# Reading the interface of a minibinder against a cupin domain protein

The starting design is a helical minibinder of 79 residues, set against a cupin domain-containing protein from Rhizobiaceae.

Target sequence: MTVFSYIKDNRSEDGWMEFDPAQNGARNIIGNFSAKSRIDFTGDNVVAGEYVQAPASAIITWPFTEHAFVLEGSVTIKDLETGKSATYGVGDGWIIKQGSETEWTVTETFRKAFFLHSA

Starting binder sequence: MRRRYAISPRAARMVFSMFVPVSDEMVREVYEENREEYAEGGSSSLQEVLAEIYFELLRRKGESNPSVRRFFERVRPRQ

The binder's first helix lays Met14, Val15, Met18 and Phe19 on a largely hydrophobic target surface that includes Ile39, Val47, Phe64 and Leu116. Its Ser8 and Arg10 meet the target's loop around Asp44, while its fourth helix reaches target Asp14 and Met17.

All structures and binding effects described here are computed by a prediction model, and none is a laboratory measurement. Each step is compared with the parent sequence, meaning the best design up to that point.

## Step 1: S8D and V20A

Binder Ser8 hydrogen bonds to the backbone of target Gly43 and Asp44, and Val20 uses its own backbone to bond to target Gln23. With S8D and V20A, predicted affinity falls and the parent stays. The model cannot place this variant reliably. An aspartate beside Asp44 could be repelled, though the alanine may also contribute.

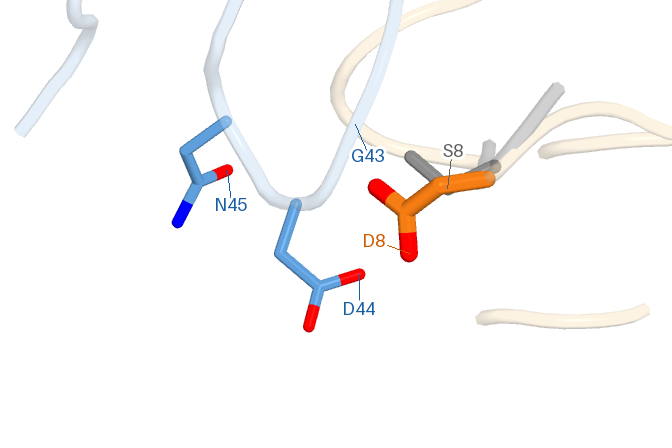
S8D near target Gly43, Asp44 and Asn45, with the old side chain in gray, the new one in orange and target residues in blue. Dashes in these pictures mark polar contacts in a single prediction; the text follows the consensus of the predictions, so the two can differ.

## Step 2: A6L and A11I

Both changes enlarge a binder alanine near target Thr42. Ala6 only grazes it, while Ala11 rests against it and shares a backbone hydrogen bond with target Asp44. The modelled interface deteriorates, so neither is kept. No dependable pose emerges, perhaps because a branched side chain at 11 crowds a close approach between backbones.

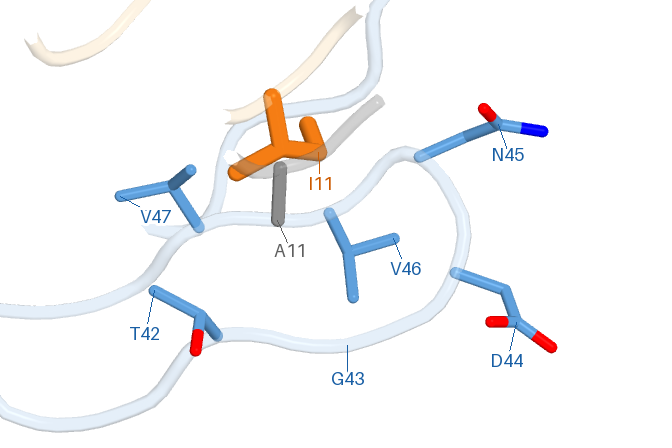
A11I beside the target stretch from Thr42 to Val47.

## Step 3: R70K and F71E

In the fourth helix, Arg70 forms a salt bridge with target Asp14, and Phe71 lies against target Met17 and Ile39. The pair lowers predicted affinity and is dropped, with the binding pose left uncertain. Lysine preserves the charge, so replacing a nonpolar ring with a carboxylate seems the likelier cause.

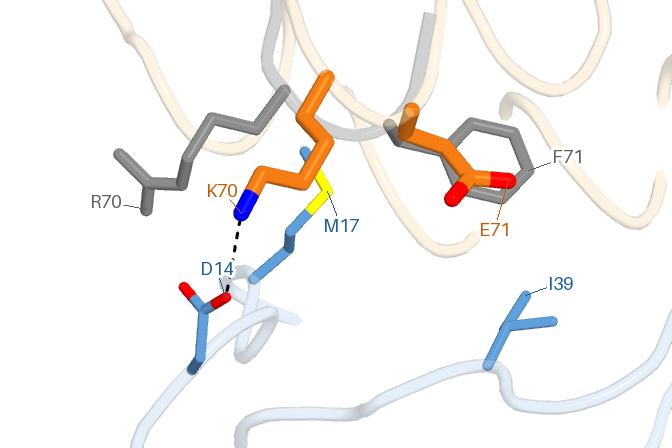
R70K and F71E with target Asp14, Met17 and Ile39.

## Step 4: V15P

Binder Val15 contacts target Ile39 and Val47 from within the first helix. Predicted affinity falls with V15P, and valine stays. The variant has no trustworthy placement. Proline lacks the amide hydrogen that a helix needs, so it probably distorts this segment as well as altering the hydrophobic fit.

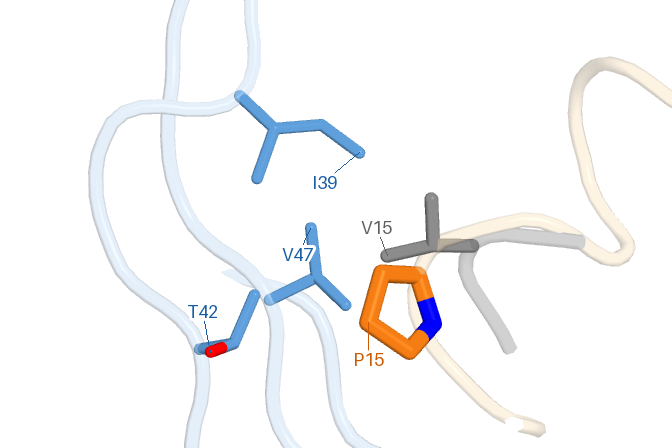
V15P among target Ile39, Thr42 and Val47.

## Step 5: P21V and F71E

Pro21, just past the first helix, leans on target Gln23, and Phe71 covers target Met17 and Ile39. The modelled interface deteriorates and the parent is retained. Again the pose is unresolved. Two losses sharing F71E suggest that charge suits this spot poorly, although it is never tested alone.

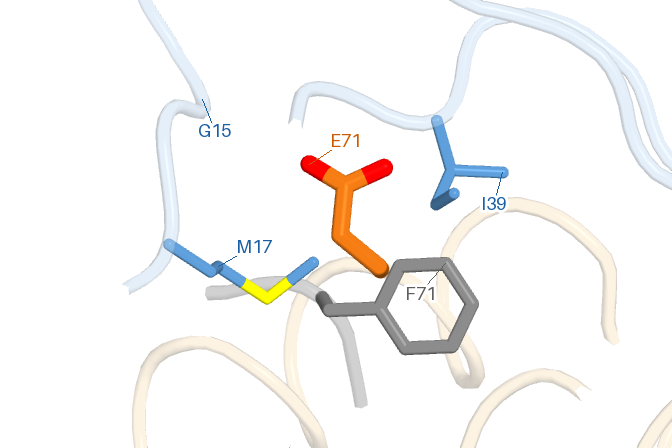
F71E near target Gly15, Met17 and Ile39.

## Step 6: M14I and R70K

Binder Met14 reaches into a site formed by target Asn45, Val46, Val47, Phe64, Leu116 and Ser118, while Arg70 pairs with target Asp14. Predicted affinity falls, and both changes are discarded. The model settles on no clear arrangement. Isoleucine may lack methionine's reach and flexibility, but R70K has now appeared in two losses and cannot be cleared.

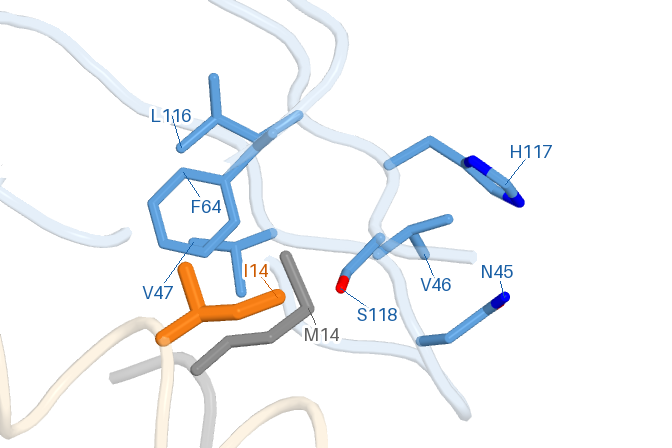
M14I with target Asn45, Val47, Phe64, Leu116 and their neighbours.

## Step 7: A11Y and P21Q

Binder Ala11 sits close to target Thr42 and Asp44, and Pro21 touches target Gln23. This combination makes the modelled interface deteriorate and is set aside. Its pose is uncertain. Tyrosine, like isoleucine earlier, may be too large for position 11, though losing the rigid proline could also matter.

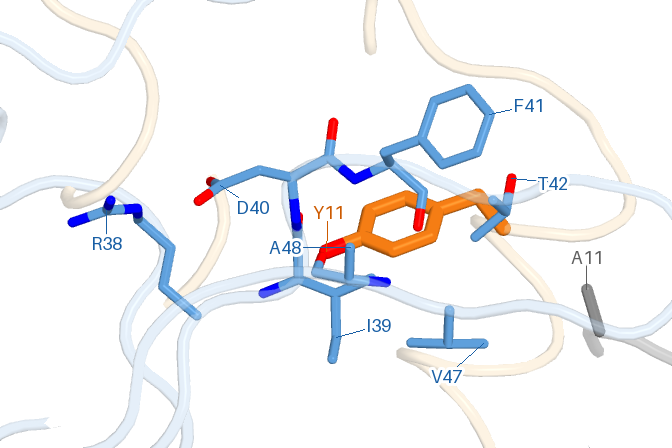
A11Y, overlaid on the parent's pose, near target Ile39, Phe41, Thr42 and Val47.

## Step 8: F16V and R74K

Binder Phe16 merely brushes target Gln23, and Arg74 hydrogen bonds to the backbone of target Ile39. Predicted affinity is essentially unchanged, so the parent stays.

Lys74 keeps the hydrogen bond, while Val16 makes no lasting contact. Binder Met18 gains contacts with target Asp20 and Ile39, Ser67 meets target Gly15, and Ala11 leaves Thr42. Lysine appears to be an adequate donor here, and the ring at 16 looks dispensable.

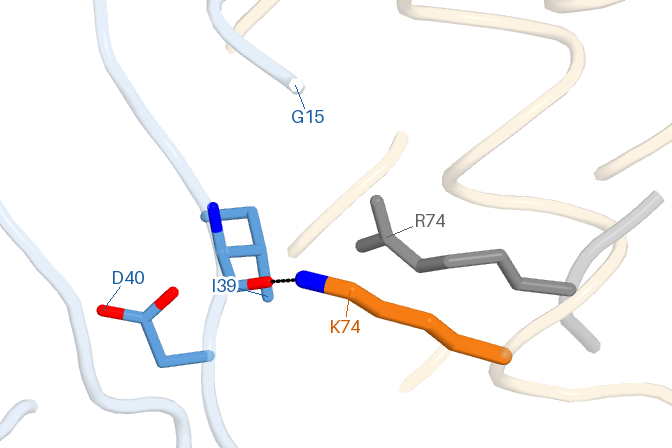
R74K with target Gly15, Ile39 and Asp40.

## Step 9: V15A and M18F

Val15 touches target Ile39 and Val47. Met18 lies against target Phe19, Phe64 and Leu116, with its backbone bonded to target Asn24. Predicted affinity falls, and the pair is not carried forward. No reliable pose is found. Alanine might leave a gap, or a rigid ring might fit poorly where methionine can bend.

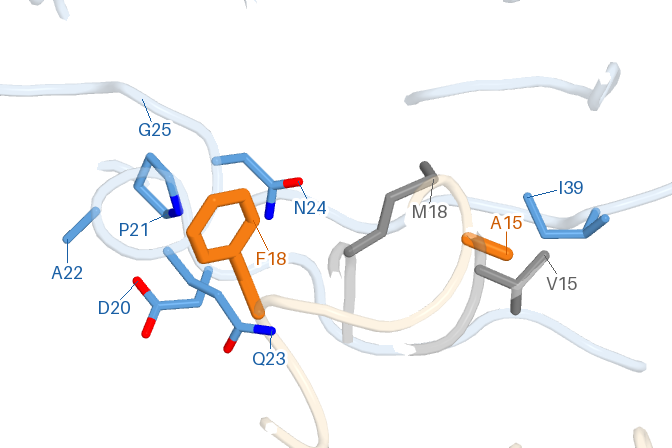
V15A and M18F, overlaid on the parent's pose, near target Asp20 to Gly25 and Ile39.

## Step 10: E63V and F71Y

Glu63 lies in a binder loop with no regular target contact, while Phe71 rests on target Met17 and Ile39. The modelled interface improves, and this variant becomes the parent sequence.

Tyr71 keeps both contacts, consistent with an aromatic ring suiting this patch, and Val63 stays clear of the target. Binder Asn65 gains a hydrogen bond to target Glu18, while bonds from Ser8 and Ala11 to target Asp44, and from Arg10 to target Ser118, disappear. Removing a negative charge may help near this acidic surface, but neither change can be credited separately.

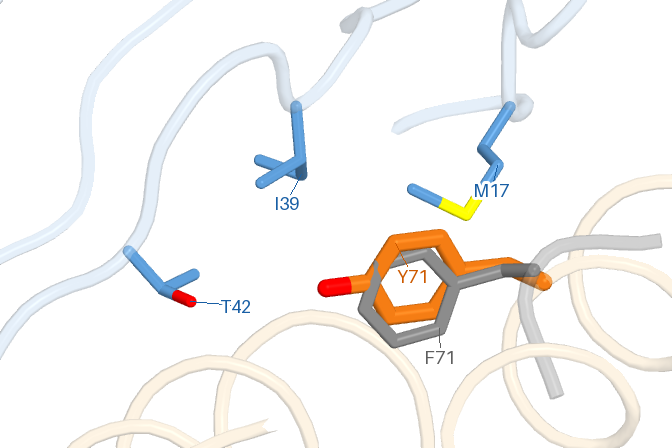
F71Y with target Met17, Ile39 and Thr42.

## Step 11: M14F and S67I

Met14 occupies the site by target Val47, Phe64 and Leu116. Ser67, in the fourth helix, hydrogen bonds to the backbone of target Trp16 and touches Met17. Predicted affinity falls sharply, leaving the parent in place. The model cannot position the variant with confidence. Phenylalanine may be the wrong shape for methionine's site, and isoleucine also removes a bonding hydroxyl.

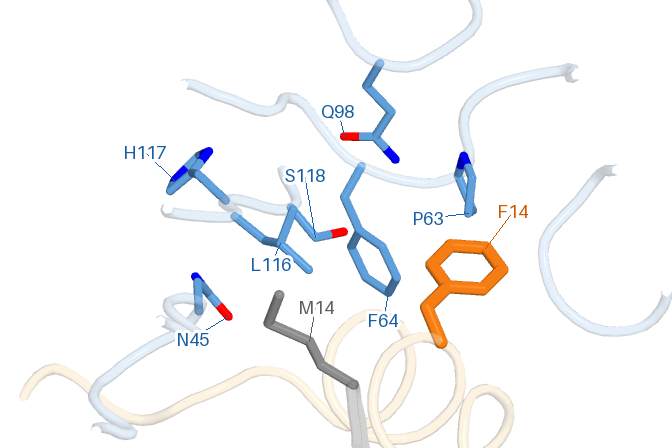
M14F near target Asn45, Pro63, Phe64, Leu116 and Ser118.

## Step 12: M18H

Binder Met18 contacts target Phe64 and Leu116 and makes a backbone hydrogen bond to target Asn24. With M18H alone, the modelled interface deteriorates severely, so methionine stays. No convincing pose remains. Histidine is both polar and rigid, and together with M18F it suggests that this site prefers a flexible nonpolar chain to a ring.

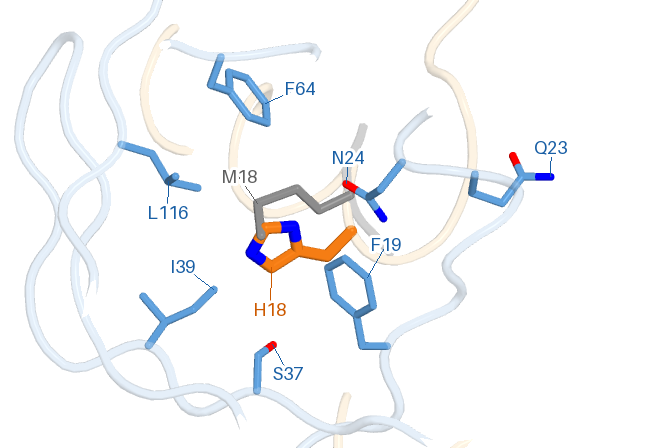
M18H among target Phe19, Asn24, Phe64 and Leu116.

## Step 13: R10E and L58E

In the current parent, Arg10 touches and hydrogen bonds to target Asn45. Leu58, in the third helix, has no consistent target contact. Predicted affinity rises, and both changes are carried forward.

Glu10 still touches Asn45 and now bonds to target Ser118, as does binder Arg13. Ser8 regains its hold on target Asp44, while Asn65 and Ser67 lose contacts with target Trp16 to Glu18. A better hydrogen bonding arrangement around Ser118 may explain the gain, although Glu58 could act through the binder's fold without touching the target.

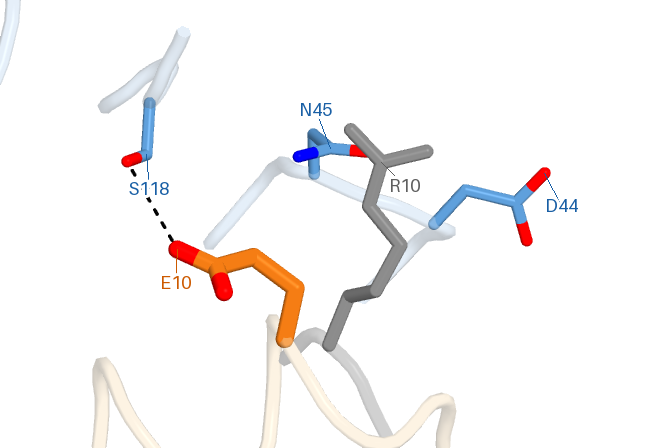
R10E with target Asp44, Asn45 and Ser118.

## Step 14: F19D

Binder Phe19 ends the first helix against target Met17, Ser37 and Ile39. F19D brings a large fall in predicted affinity and is rejected.

The aspartate still touches Met17 and hydrogen bonds to Ser37, but no longer reaches Ile39. Binder Ser17 gains a bond to target Asn24, while Ile7 loses target Thr42 and Tyr71 loses target Met17. The new polar contacts apparently cannot replace the ring's hydrophobic coverage.

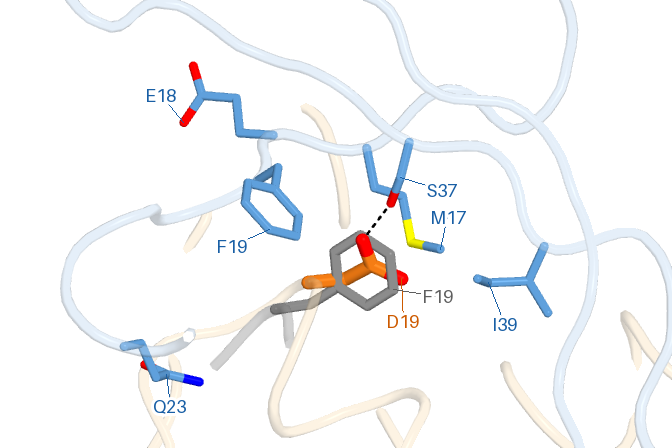
F19D near target Met17, Ser37 and Ile39.

## Step 15: G42T

Binder Gly42 sits in a loop and makes no persistent contact with the target. The modelled interface improves with G42T, giving a new parent sequence. The threonine makes no such contact either, so the contacts do not explain the gain. It may restrict a flexible loop.

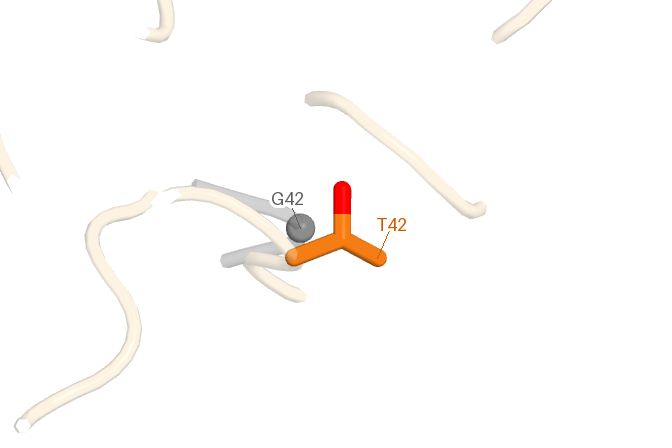
G42T, with no target residue close enough to be drawn.

## Step 16: E10Q and M14V

Glu10 touches target Asn45 and bonds to Ser118. Met14 contacts target Asn45 to Val47, Phe64 and Leu116 to Ser118. Predicted affinity falls steeply, and the parent stands.

Gln10 keeps Asn45 but loses the Ser118 bond, and Val14 reaches only Val47 and Phe64. Binder Ser8 also lets go of target Asp44. New contacts from Met18 to target Asp20 and Phe114, and from Leu46 to target Ile39, do not compensate. Valine probably underfills the site, though E10Q may share the cost.

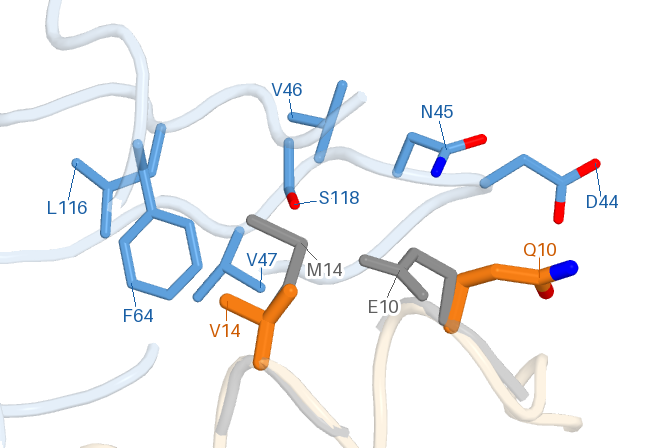
E10Q and M14V with target Asn45, Val47, Phe64, Leu116 and Ser118.

## Step 17: M14Y and F19Q

Met14 fills its site by target Val47, Phe64 and Leu116, while binder Phe19 covers target Met17, Glu18, Ser37 and Ile39. The modelled interface deteriorates markedly, and neither change survives. The pose is undetermined. Both echo earlier losses, with a ring at 14 and a polar group at 19, so either could be responsible.

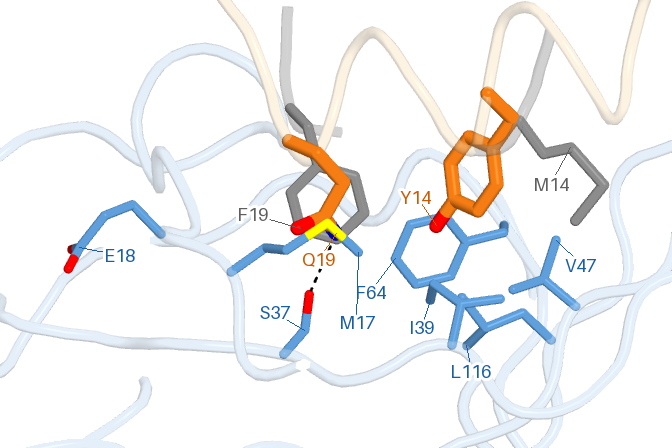
M14Y and F19Q with target Met17, Ser37, Ile39, Val47, Phe64 and Leu116.

## Step 18: K61F and P77R

Neither Lys61 in the third helix nor Pro77 in the fourth holds a contact with the target. Predicted affinity rises, and the variant takes over as parent.

The new side chains also stay off the target. However, binder Arg78 forms a salt bridge with target Asp14, Tyr5 bonds to target Thr42, and binder Phe19 meets target Phe19. Met18 loses target Phe19 and Phe64. Removing proline may steady the helix end and position Arg78, but Phe61 could contribute too.

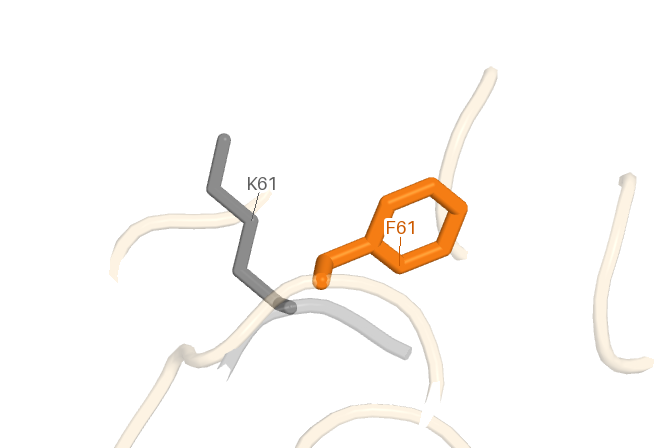
K61F, with no target residue near enough to appear.

## Step 19: P9E

Pro9 begins the first helix without any stable target contact. Predicted affinity holds about level with P9E, and the parent is kept. Glu9 makes no contact either, although neighbouring Glu10 now rests against target Ser118. This position probably tolerates the change because it lies outside the interface.

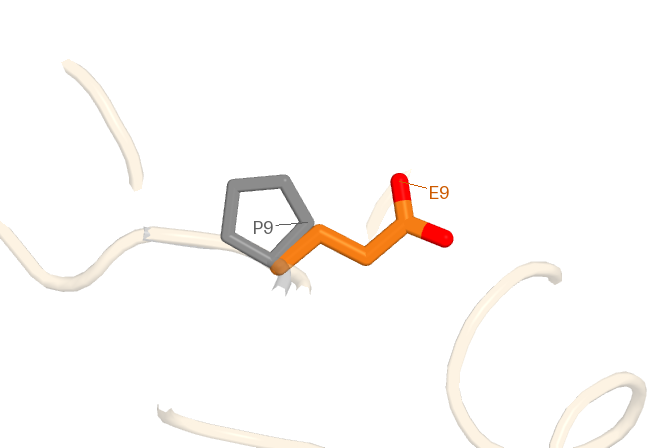
P9E, with no target residue within drawing range.

## The final design and what the target favors

The best design comes from step 18 and carries R10E, G42T, L58E, K61F, E63V, F71Y and P77R. Its predicted affinity is far above that of the starting design, and its interface is modelled with confidence.

Final binder sequence: MRRRYAISPEAARMVFSMFVPVSDEMVREVYEENREEYAEGTSSSLQEVLAEIYFELERRFGVSNPSVRRYFERVRRRQ

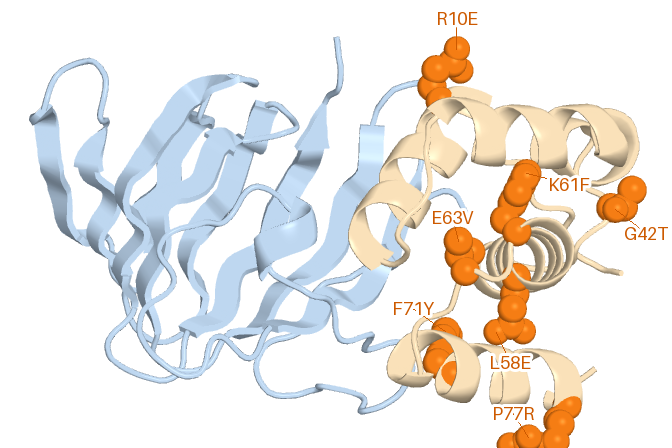
The whole final complex, with the target in pale blue, the binder in pale orange and side chains that differ from the start as orange spheres.

The predictions favor keeping the hydrophobic face of the binder's first helix. That means flexible methionines at 14 and 18 toward target Leu116 and its surroundings, valine at 15 against target Ile39 and Val47, and an aromatic ring at 19 over target Met17 and Ile39. The evidence is most direct at 15, 18 and 19, since every replacement of Met14 comes with a second change.

Around that core, the favored design has serine at 8 bonding to the target's Gly43 and Asp44 backbone, glutamate at 10 by target Asn45, and a small residue at 11. Binder Leu46 and Gln47 meet the target strand containing Ile39. Val68, Tyr71 and Phe72 cover target Met17, while Arg74 and Arg78 pair with target Asp14. Positions off the interface also deserve attention, as G42T shows.

The predictions argue against proline at 15, rings at 18 and polar residues at 19. More tentatively, they disfavor bulk at 11, branched or aromatic side chains at 14, and negative charge at 8 or 71.